A helical minibinder against a clostridial nucleotidyltransferase domain

The surface covered by the binder is mostly helical. It runs from a patch of leucine and aromatic side chains, past a cluster of arginines, to a leucine-rich stretch near the C-terminus. It belongs to a nucleotidyltransferase domain-containing protein from Clostridia bacterium, and the binder is a 71-residue miniprotein with two helices. All structures and binding effects described here are computed, and none is measured.

Target sequence: MCYNGFSHTGITSGGGIIMQEIARQYGLKLIVLFGSYGTEHFKAGDSDIDLALLSHTPLTEQQYLALLAAFSRYFGYSKIDLVDLRKASGLLKYQIATQGRLLYEEQEGDFLRYSLYCFRYYYDTAKFRRERQAFLAQQLEELAHEQD

Starting binder sequence: QTPFEIFLREEIKERRSILSDTGGDMKEIIQHINETKNPKKKERFENLLIEFIEFYAEVAAKLKEALRMLQ

Computed backbone of the complex, before any changes:
């Protein structure tokens, strides 16, 4: 039953069914592969397989360990690193959203919507950013023109 | 180009412009620090420089990540 995803493209057609079963068992909305796996920088035996997960409810420690075992069996590989997207930094969320490779989504389009949402949050300060810049420039102008 | 790539390129352009303007202001503040004789006014320029540096770093960090994404 365990399936190895070490193809040239990194993902095979059979992985979708097994990923769906894992996701349903543990209440996952998204499973996203990131990091070096499937690239020329992956060093078998040394590198981790990095997976980002989004769940309906926060994962317990028991669920985390069970997921490690399930993914280890799926990939045939022991060094699995799981990132909980709920707890990931804004930068890491953004990187996963833009560079990650989708392994499972609960509903079609979930990963795209999550990616655009994370991207908007990471950069959705343009108006506020310009207001902050203008405020700082005004502070400089006022101080520079004060009588000594 | 994908819509995401178009958005990143626009963010890069905007952030580069902000960094250029902010960098110019930081140079002006440094000149004021060097020229101002009043110790309290000098300290106010120094504190303002810290705020400019913090803003510059925040904008630059996201610019760096956007550039990495397009590679």
């Amino acid at each position: 039953m365990c399936y190895n995803g070490f193809s040239h493209t990194g993902i095979t057609s059979g992985g979708g069914i097994i990923m769906q079963e894992i996701a349903r068992q543990y209440g996952l909305k998204l499973i996203v592969l990131f990091g070096s796996y499937g690239t020329e920088h992956f060093k078998a035996g040394d590198s981790d397989i990095d997976l980002a997960l989004l769940s309906h409810t926060p994962l317990t420690e028991q669920q985390y360990l069970a997921l490690l075992a399930a993914f280890s069996r799926y990939f045939g590989y022991s060094k699995i690193d799981l990132v909980d997207l709920r707890k990931a930094s804004g930068l890491l969320k953004y990187q996963i959203a833009t560079q990650g490779r989708l392994l499972y989504e609960e509903q079609e389009g979930d990963f795209l919507r999550y990616s655009l949402y994370c991207f908007r949050y990471y950069y959705d300060t343009a108006k506020f950013r310009r207001e902050r810049q203008a405020f700082l420039a005004q502070q400089l102008e006022e101080l520079a023109h004060e009588q000594d | 180009q994908t819509p995401f790539e178009i958005f990143l390129r626009e963010e890069i352009k905007e952030r580069r412009s902000i960094l250029s303007d902010t960098g110019g202001d930081m140079k002006e503040i440094i000149q004021h620090i060097n020229e101002t004789k009043n110790p309290k006014k000098k300290e106010r320029f120094e504190n303002l420089l810290i705020e400019f540096i913090e803003f510059y770093a925040e904008v630059a960090a996201k610019l760096k990540e956007a550039l990495r994404m397009l590679q």

Every replacement is made in the binder. Each variant is built on the running best, initially the starting design, and compared with it.

The first variant combines K41R, E51Q and F52Y on helix 2, and it is predicted to boost binding. Binder Phe52 lies against target Leu136 and Leu140, whereas Tyr52 keeps Leu136 and hydrogen bonds to the backbone of Leu136 and Ala137. Gln51 sits more closely on Leu136 than the glutamate does. Arg41 retains the lysine's hydrogen bonds to the backbone of target Leu143 and Glu146, though not its salt bridge with Asp148. The tyrosine hydroxyl is a plausible source of the gain, but the three effects cannot be separated. All three replacements enter the running best.

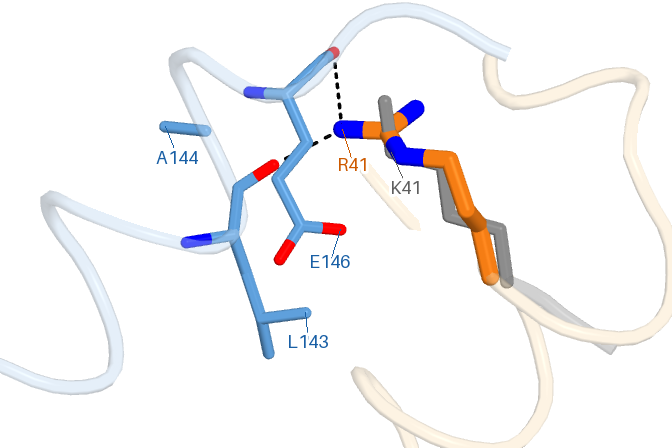
K41R near target Leu143, Ala144 and Glu146, with the old binder laid onto the new pose, the old side chain gray, the new one orange and target residues blue. Dashes in these pictures mark polar contacts in a single prediction; some don't hold up in repeat predictions, and the text doesn't count them.

With F4S, I18N and R44Y, the variant is far inferior by the score. In the running best, Phe4 rests on target Tyr94, Gln95 and Gln99, Ile18 on Arg129 and Gln133, and Arg44 on Leu143 while pairing with Glu146. The variant cannot be placed reliably, so its contacts are unknown. It is dropped.

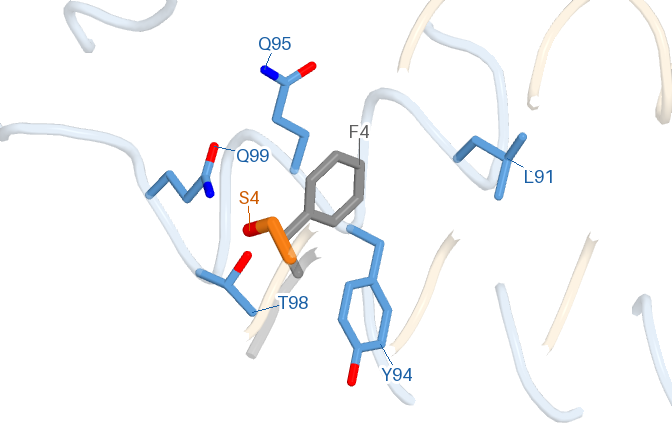
F4S near target Tyr94, Gln95 and Gln99, with the variant laid onto the earlier pose.

R15F, alone on helix 1, improves the modelled interface. Binder Arg15 puts a positive charge beside target Arg129, while Phe15 lies against that arginine, and binder Val59 now reaches it too. Relief of repulsion probably outweighs the lost salt bridge between binder Glu11 and Arg129. Phe15 is carried forward.

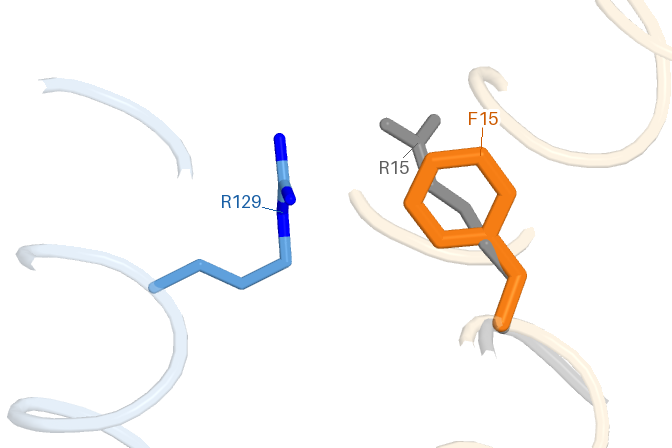
R15F beside target Arg129.

Predicted affinity is lower with E65K. On helix 2, Glu65 hydrogen bonds to target Ser89 and leans on Leu91, but the lysine only grazes Ser89. Lysine cannot accept a hydrogen bond as a carboxylate can, which may explain the decline despite a new contact between binder Leu8 and Leu91. Glu65 stays.

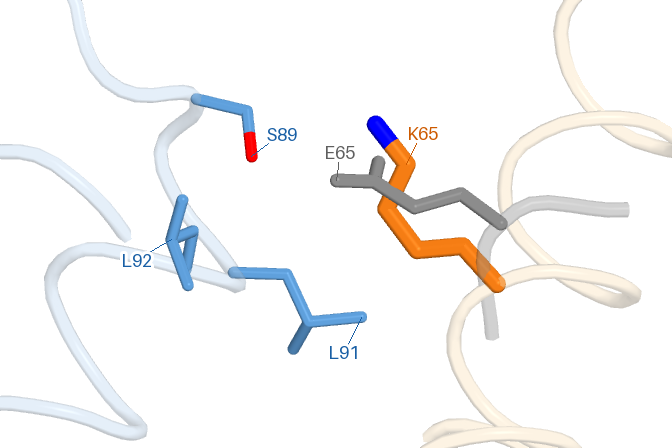
E65K near target Ser89, Leu91 and Leu92.

Y52L is predicted to destabilize the complex greatly. The tyrosine's hydrogen bonds to the backbone of target Leu136 and Ala137 disappear, and the leucine finds no lasting partner. The binder shifts, with Phe4 leaving target Gln95 and Gln99 and both Phe4 and Phe7 meeting Phe119. This single replacement suggests that the reach and hydroxyl of Tyr52 help fix the whole pose. The tyrosine is kept.

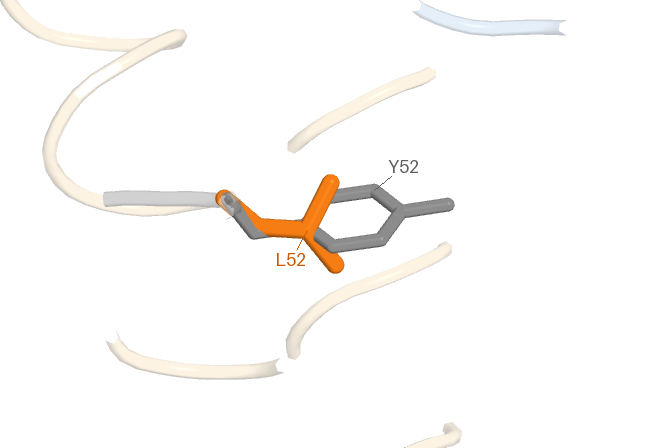
Y52L, with the old binder laid onto the new pose and no target residue close enough to draw.

Together, I18H and A66M leave predicted affinity about the same. Ile18 simply touches target Gln133, whereas His18 hydrogen bonds to both Gln133 and Arg129. Met66 settles on target Leu91, which the alanine hardly reaches. Further polar contacts appear, but binder Phe7 loses Leu91 and Val59 loses Arg129, so gains and losses may cancel. Neither replacement is adopted.

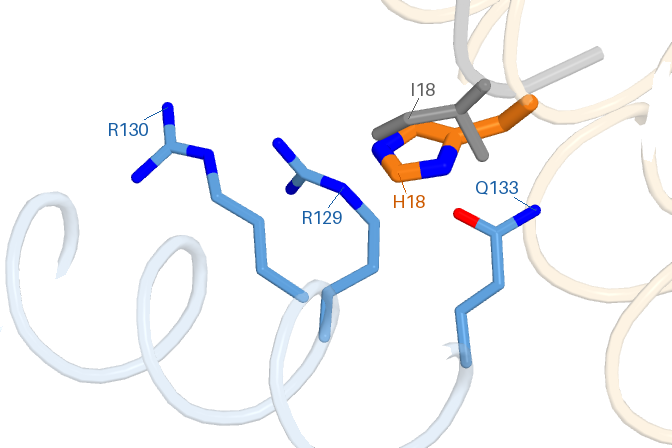
I18H near target Arg129, Arg130 and Gln133.

The modelled interface deteriorates sharply with F7W, L48H and A66L. Phe7 fits among target Leu91, Tyr94 and Tyr122, but the larger tryptophan lies on Phe119 and Tyr123 instead, and binder Glu11 loses its hydrogen bond to Tyr122. His48 keeps the leucine's contacts with target Gln139 and Leu140 and adds others, including a backbone hydrogen bond to Leu136. Leu66 has no consistent partner. Disruption around position 7 is one possible cause, and the variant is set aside.

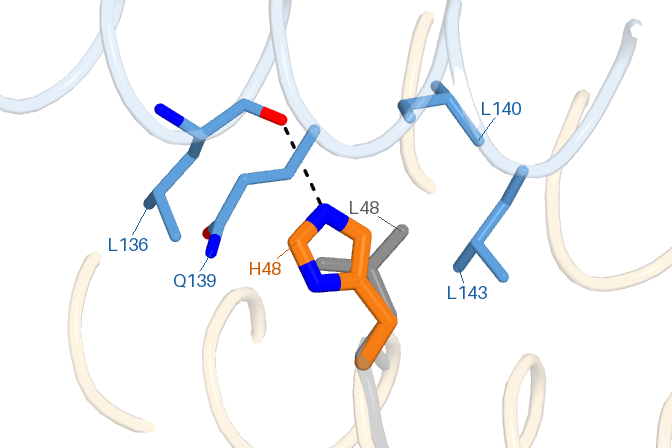
L48H among target Leu136, Gln139, Leu140 and Leu143, with the old binder laid onto the new pose.

The pair D21A and K62L is predicted to boost binding substantially. Position 21 only brushes target Gln133, whether it is aspartate or alanine. On helix 2, Lys62 holds a positive charge near target Arg129, and Leu62 replaces it with a nonpolar contact as binder Phe15 loses its close contact there. As at position 15, removing a like charge is the likely benefit, although D21A may contribute. Both join the running best.

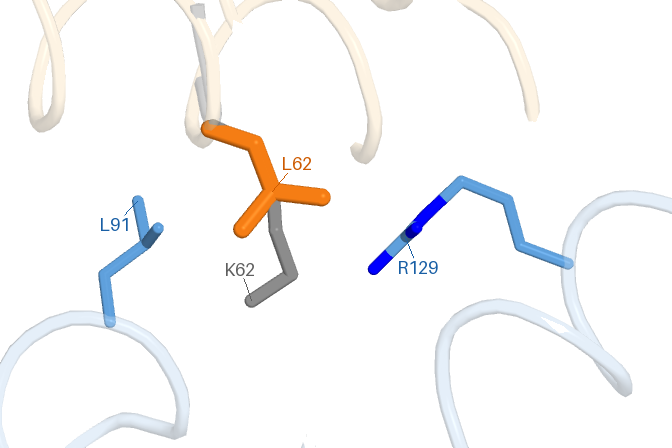
K62L near target Leu91 and Arg129.

F4E with L62I gives a much lower predicted affinity. Ile62 still contacts target Arg129, but Glu4 leaves the phenylalanine's site on Tyr94, Gln95 and Gln99 for Leu116. The neighboring contacts of binder Phe7 with Leu91 and Glu11 with Tyr122 also suffer. The contacts point more to the lost ring than to the isoleucine, without proving it. The pair is rejected.

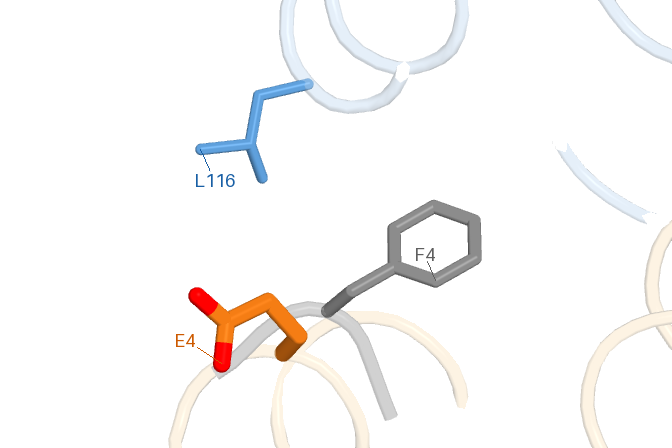
F4E beside target Leu116, with the old binder laid onto the new pose.

A variant carrying F4Y and A66L is far inferior by the score. Tyr4 keeps target Gln95 and Gln99 but loses Tyr94. Leu66 gains a firmer contact with target Leu91 than the alanine has, and binder Leu62 switches from Arg129 to Leu91 as Phe7 loses it. Competition for Leu91 may be involved, though neither replacement is tested alone. The running best is unchanged.

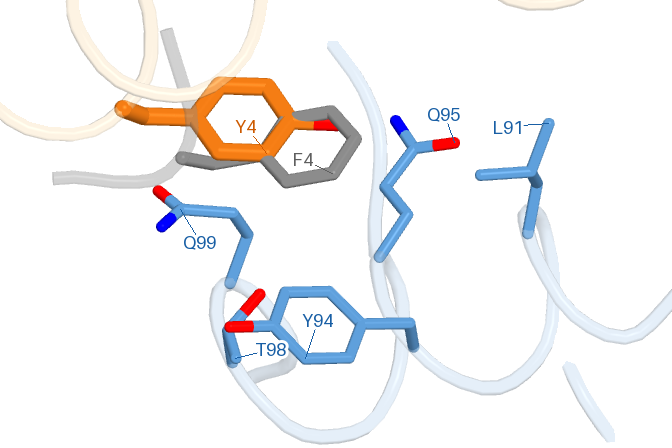
F4Y near target Leu91, Tyr94, Gln95 and Gln99.

R44V by itself is predicted to diminish binding severely. The long Arg44 side chain on helix 2 covers target Leu143 and forms a salt bridge with Glu146. With valine, no trustworthy pose emerges. A short, uncharged side chain presumably cannot supply this combination of reach and charge, and Arg44 remains.

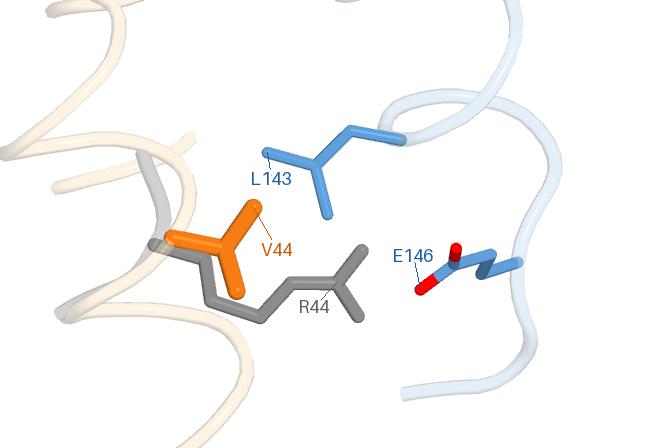
R44V near target Leu143 and Glu146, with the variant laid onto the earlier pose.

Combining F4Y, E28V and H32Y on helix 1 is predicted to destabilize the complex. This time Tyr4 keeps all three of the phenylalanine's partners and adds a hydrogen bond to the backbone of target Leu91. Tyr32 touches target Ala144 as the histidine does, while Val28 gives up the glutamate's contact with Leu140. That loss may matter, but the contacts do not settle the cause. None is kept.

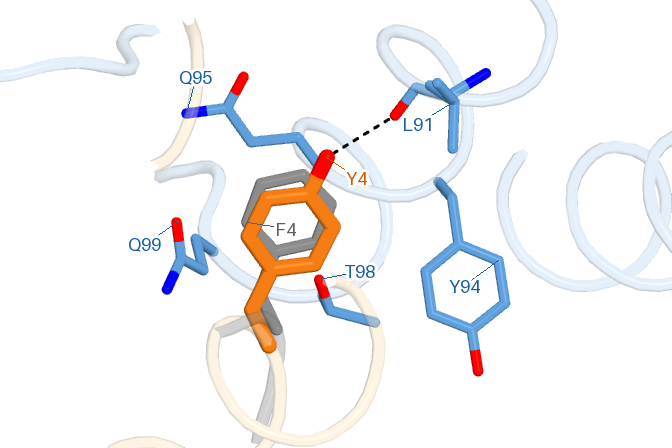
F4Y among target Leu91, Tyr94, Gln95 and Gln99.

Predicted affinity is far lower for F4Q, D25V and N38Y. Gln4 hydrogen bonds to target Gln95 but no longer covers Tyr94 or Gln99. Val25 scarcely reaches target Leu140, on which the aspartate rests, and binder Glu28 and His32 lose Leu140 and Ala144, respectively. In the loop, Tyr38 makes fuller contact with target Asp148 than the asparagine does. Helix 1 seems to loosen at both ends, and the variant is discarded.

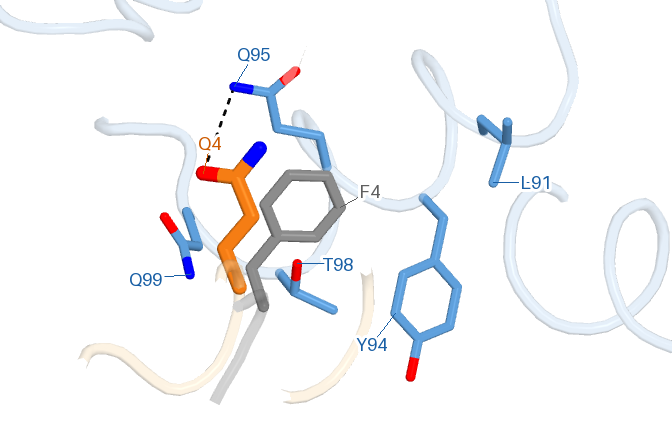
F4Q near target Tyr94, Gln95 and Gln99.

F7M, E11H and E35K together make the modelled interface deteriorate markedly. Of the three target residues around Phe7, methionine keeps Tyr94 and loses Leu91 and Tyr122. His11 preserves the glutamate's hydrogen bond to Tyr122, and position 35 has no regular target contact before or after. The missing ring is the most visible change, although the combined shift toward positive charge could also hurt near the target's arginines. The running best stands.

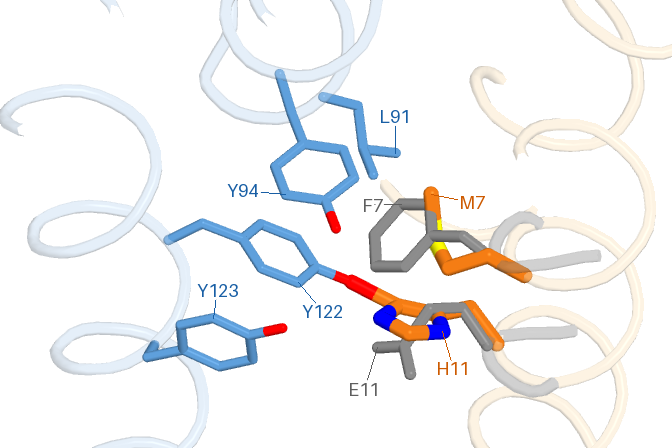
F7M and E11H near target Leu91, Tyr94, Tyr122 and Tyr123.

The variant with F7M, R41H and Q51S is inferior by the score. Met7 here touches target Tyr94 and Tyr122 but again misses Leu91. In the running best, Arg41 hydrogen bonds to the backbone of target Leu143, Ala144 and Glu146 and pairs with Asp148. Of these polar contacts, the shorter histidine keeps only the one to Leu143. Ser51 largely withdraws from target Leu136. Any of these losses could contribute, and the variant is not retained.

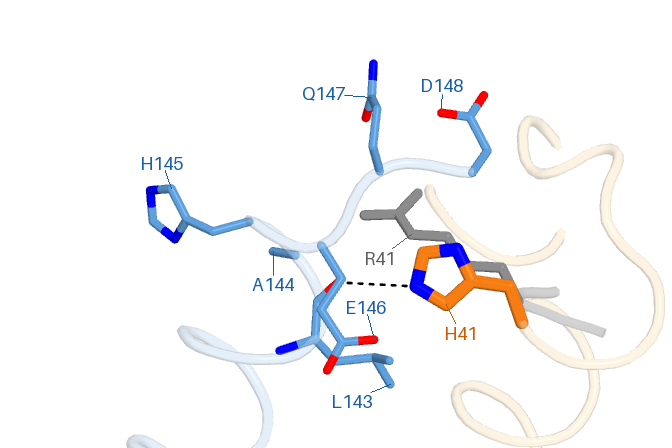
R41H beside the target stretch from Leu143 to Asp148.

E65Y is predicted to diminish binding strongly. The tyrosine lies on target Leu92, giving up the glutamate's hydrogen bond to Ser89 and its contact with Leu91. As with lysine, a side chain that misses these two partners appears to be a poor substitute, so Glu65 is kept.

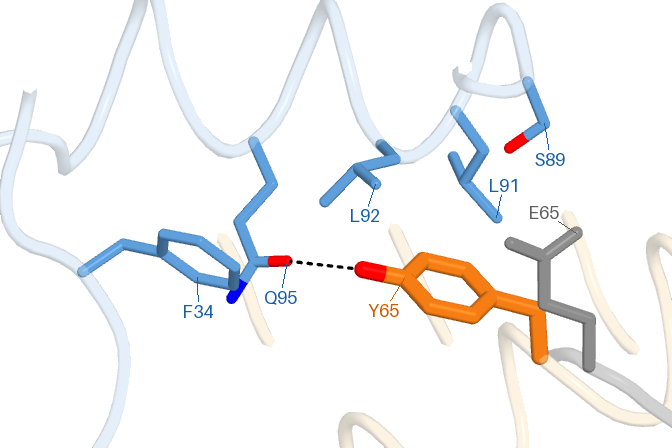
E65Y near target Ser89, Leu91 and Leu92.

With F15L, A21V and R44Y, the modelled interface deteriorates greatly. Leu15 contacts target Arg129, which Phe15 by now only skims, but binder Leu62 loses that contact. Val21, like alanine, just brushes target Gln133. Tyr44 still covers target Leu143 but cannot form a salt bridge with Glu146, which binder Arg41 takes up instead. The result agrees with R44V in suggesting a need for arginine at position 44, though three replacements are involved. All are dropped.

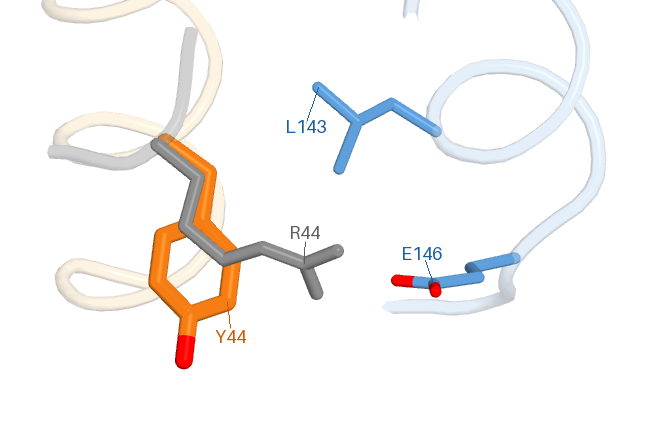
R44Y near target Leu143 and Glu146.

T2Y plus E65A is far inferior by the score. Thr2, ahead of helix 1, has only a marginal contact with target Gln99, and the tyrosine has no stable one. Ala65 loses both target Ser89 and Leu91. Given the other results at position 65, the missing glutamate is the likelier cause. Neither is carried forward.

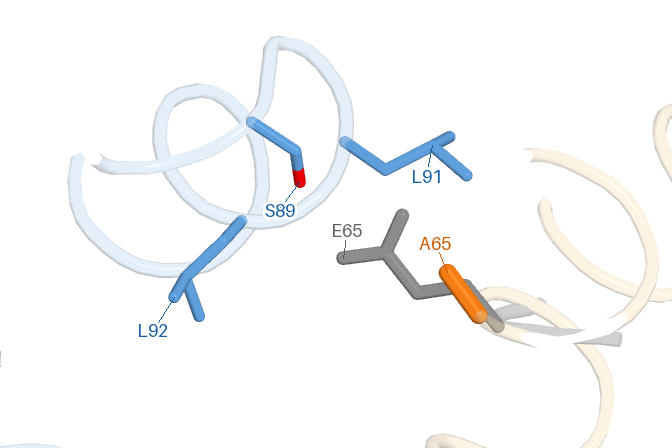
E65A near target Ser89, Leu91 and Leu92.

T36N leaves the modelled interface essentially level with the running best. Thr36, in the loop between the helices, is at the fringe of target Asp148, and asparagine makes no persistent contact. Binder Arg41 loses its hydrogen bond to the Ala144 backbone at no evident cost. The threonine stays.

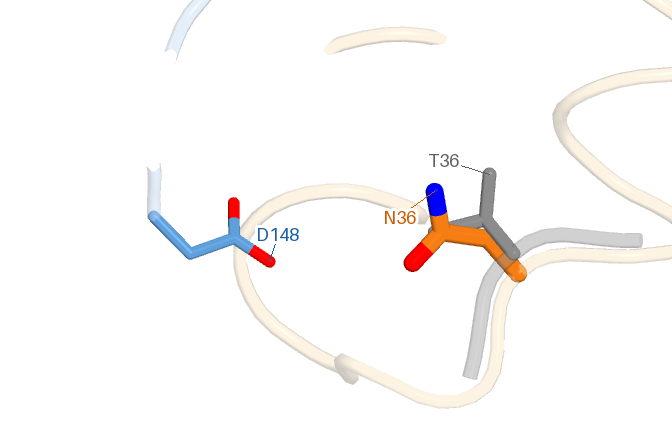
T36N near target Asp148.

The best design overall carries R15F, D21A, K41R, E51Q, F52Y and K62L. Its predicted affinity is far higher than that of the starting design, and its interface is modelled with confidence.

Final binder sequence: QTPFEIFLREEIKEFRSILSATGGDMKEIIQHINETKNPKRKERFENLLIQYIEFYAEVAALLKEALRMLQ

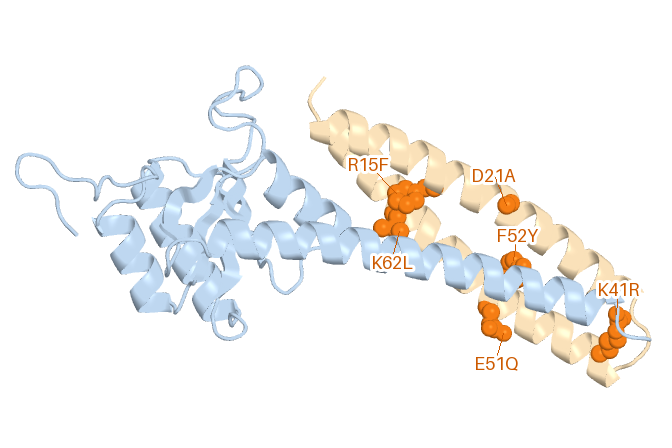
The whole final complex, with the target pale blue, the binder pale orange and side chains that differ from the start as orange spheres.

The predictions favor a binder that holds both ends of this surface and avoids positive charge beside target Arg129 in the middle. There they prefer uncharged, nonpolar side chains such as binder Phe15 and Leu62, with Phe55 and Val59 alongside. Binder Glu14 and Glu58 pair with the flanking target Arg130 and Arg132.

At the end around target Leu91 and Tyr94, the predictions favor glutamate at binder position 65, where it hydrogen bonds to Ser89. They also favor phenylalanine at positions 4 and 7, although those were only ever replaced along with other residues. Toward the target's C-terminus, they favor Tyr52 reaching the backbone of Leu136 and Ala137, and Arg44 spanning Leu143 and Glu146. Binder Arg41 adds polar contacts with the tail, on less direct evidence.

The changes to avoid are those that remove these specific contacts, especially leucine at 52, valine at 44, and lysine or tyrosine at 65. Extra hydrogen bonds or bulk, as at positions 18 and 66, bring no predicted gain in the combinations tried, where they come with the loss of existing contacts.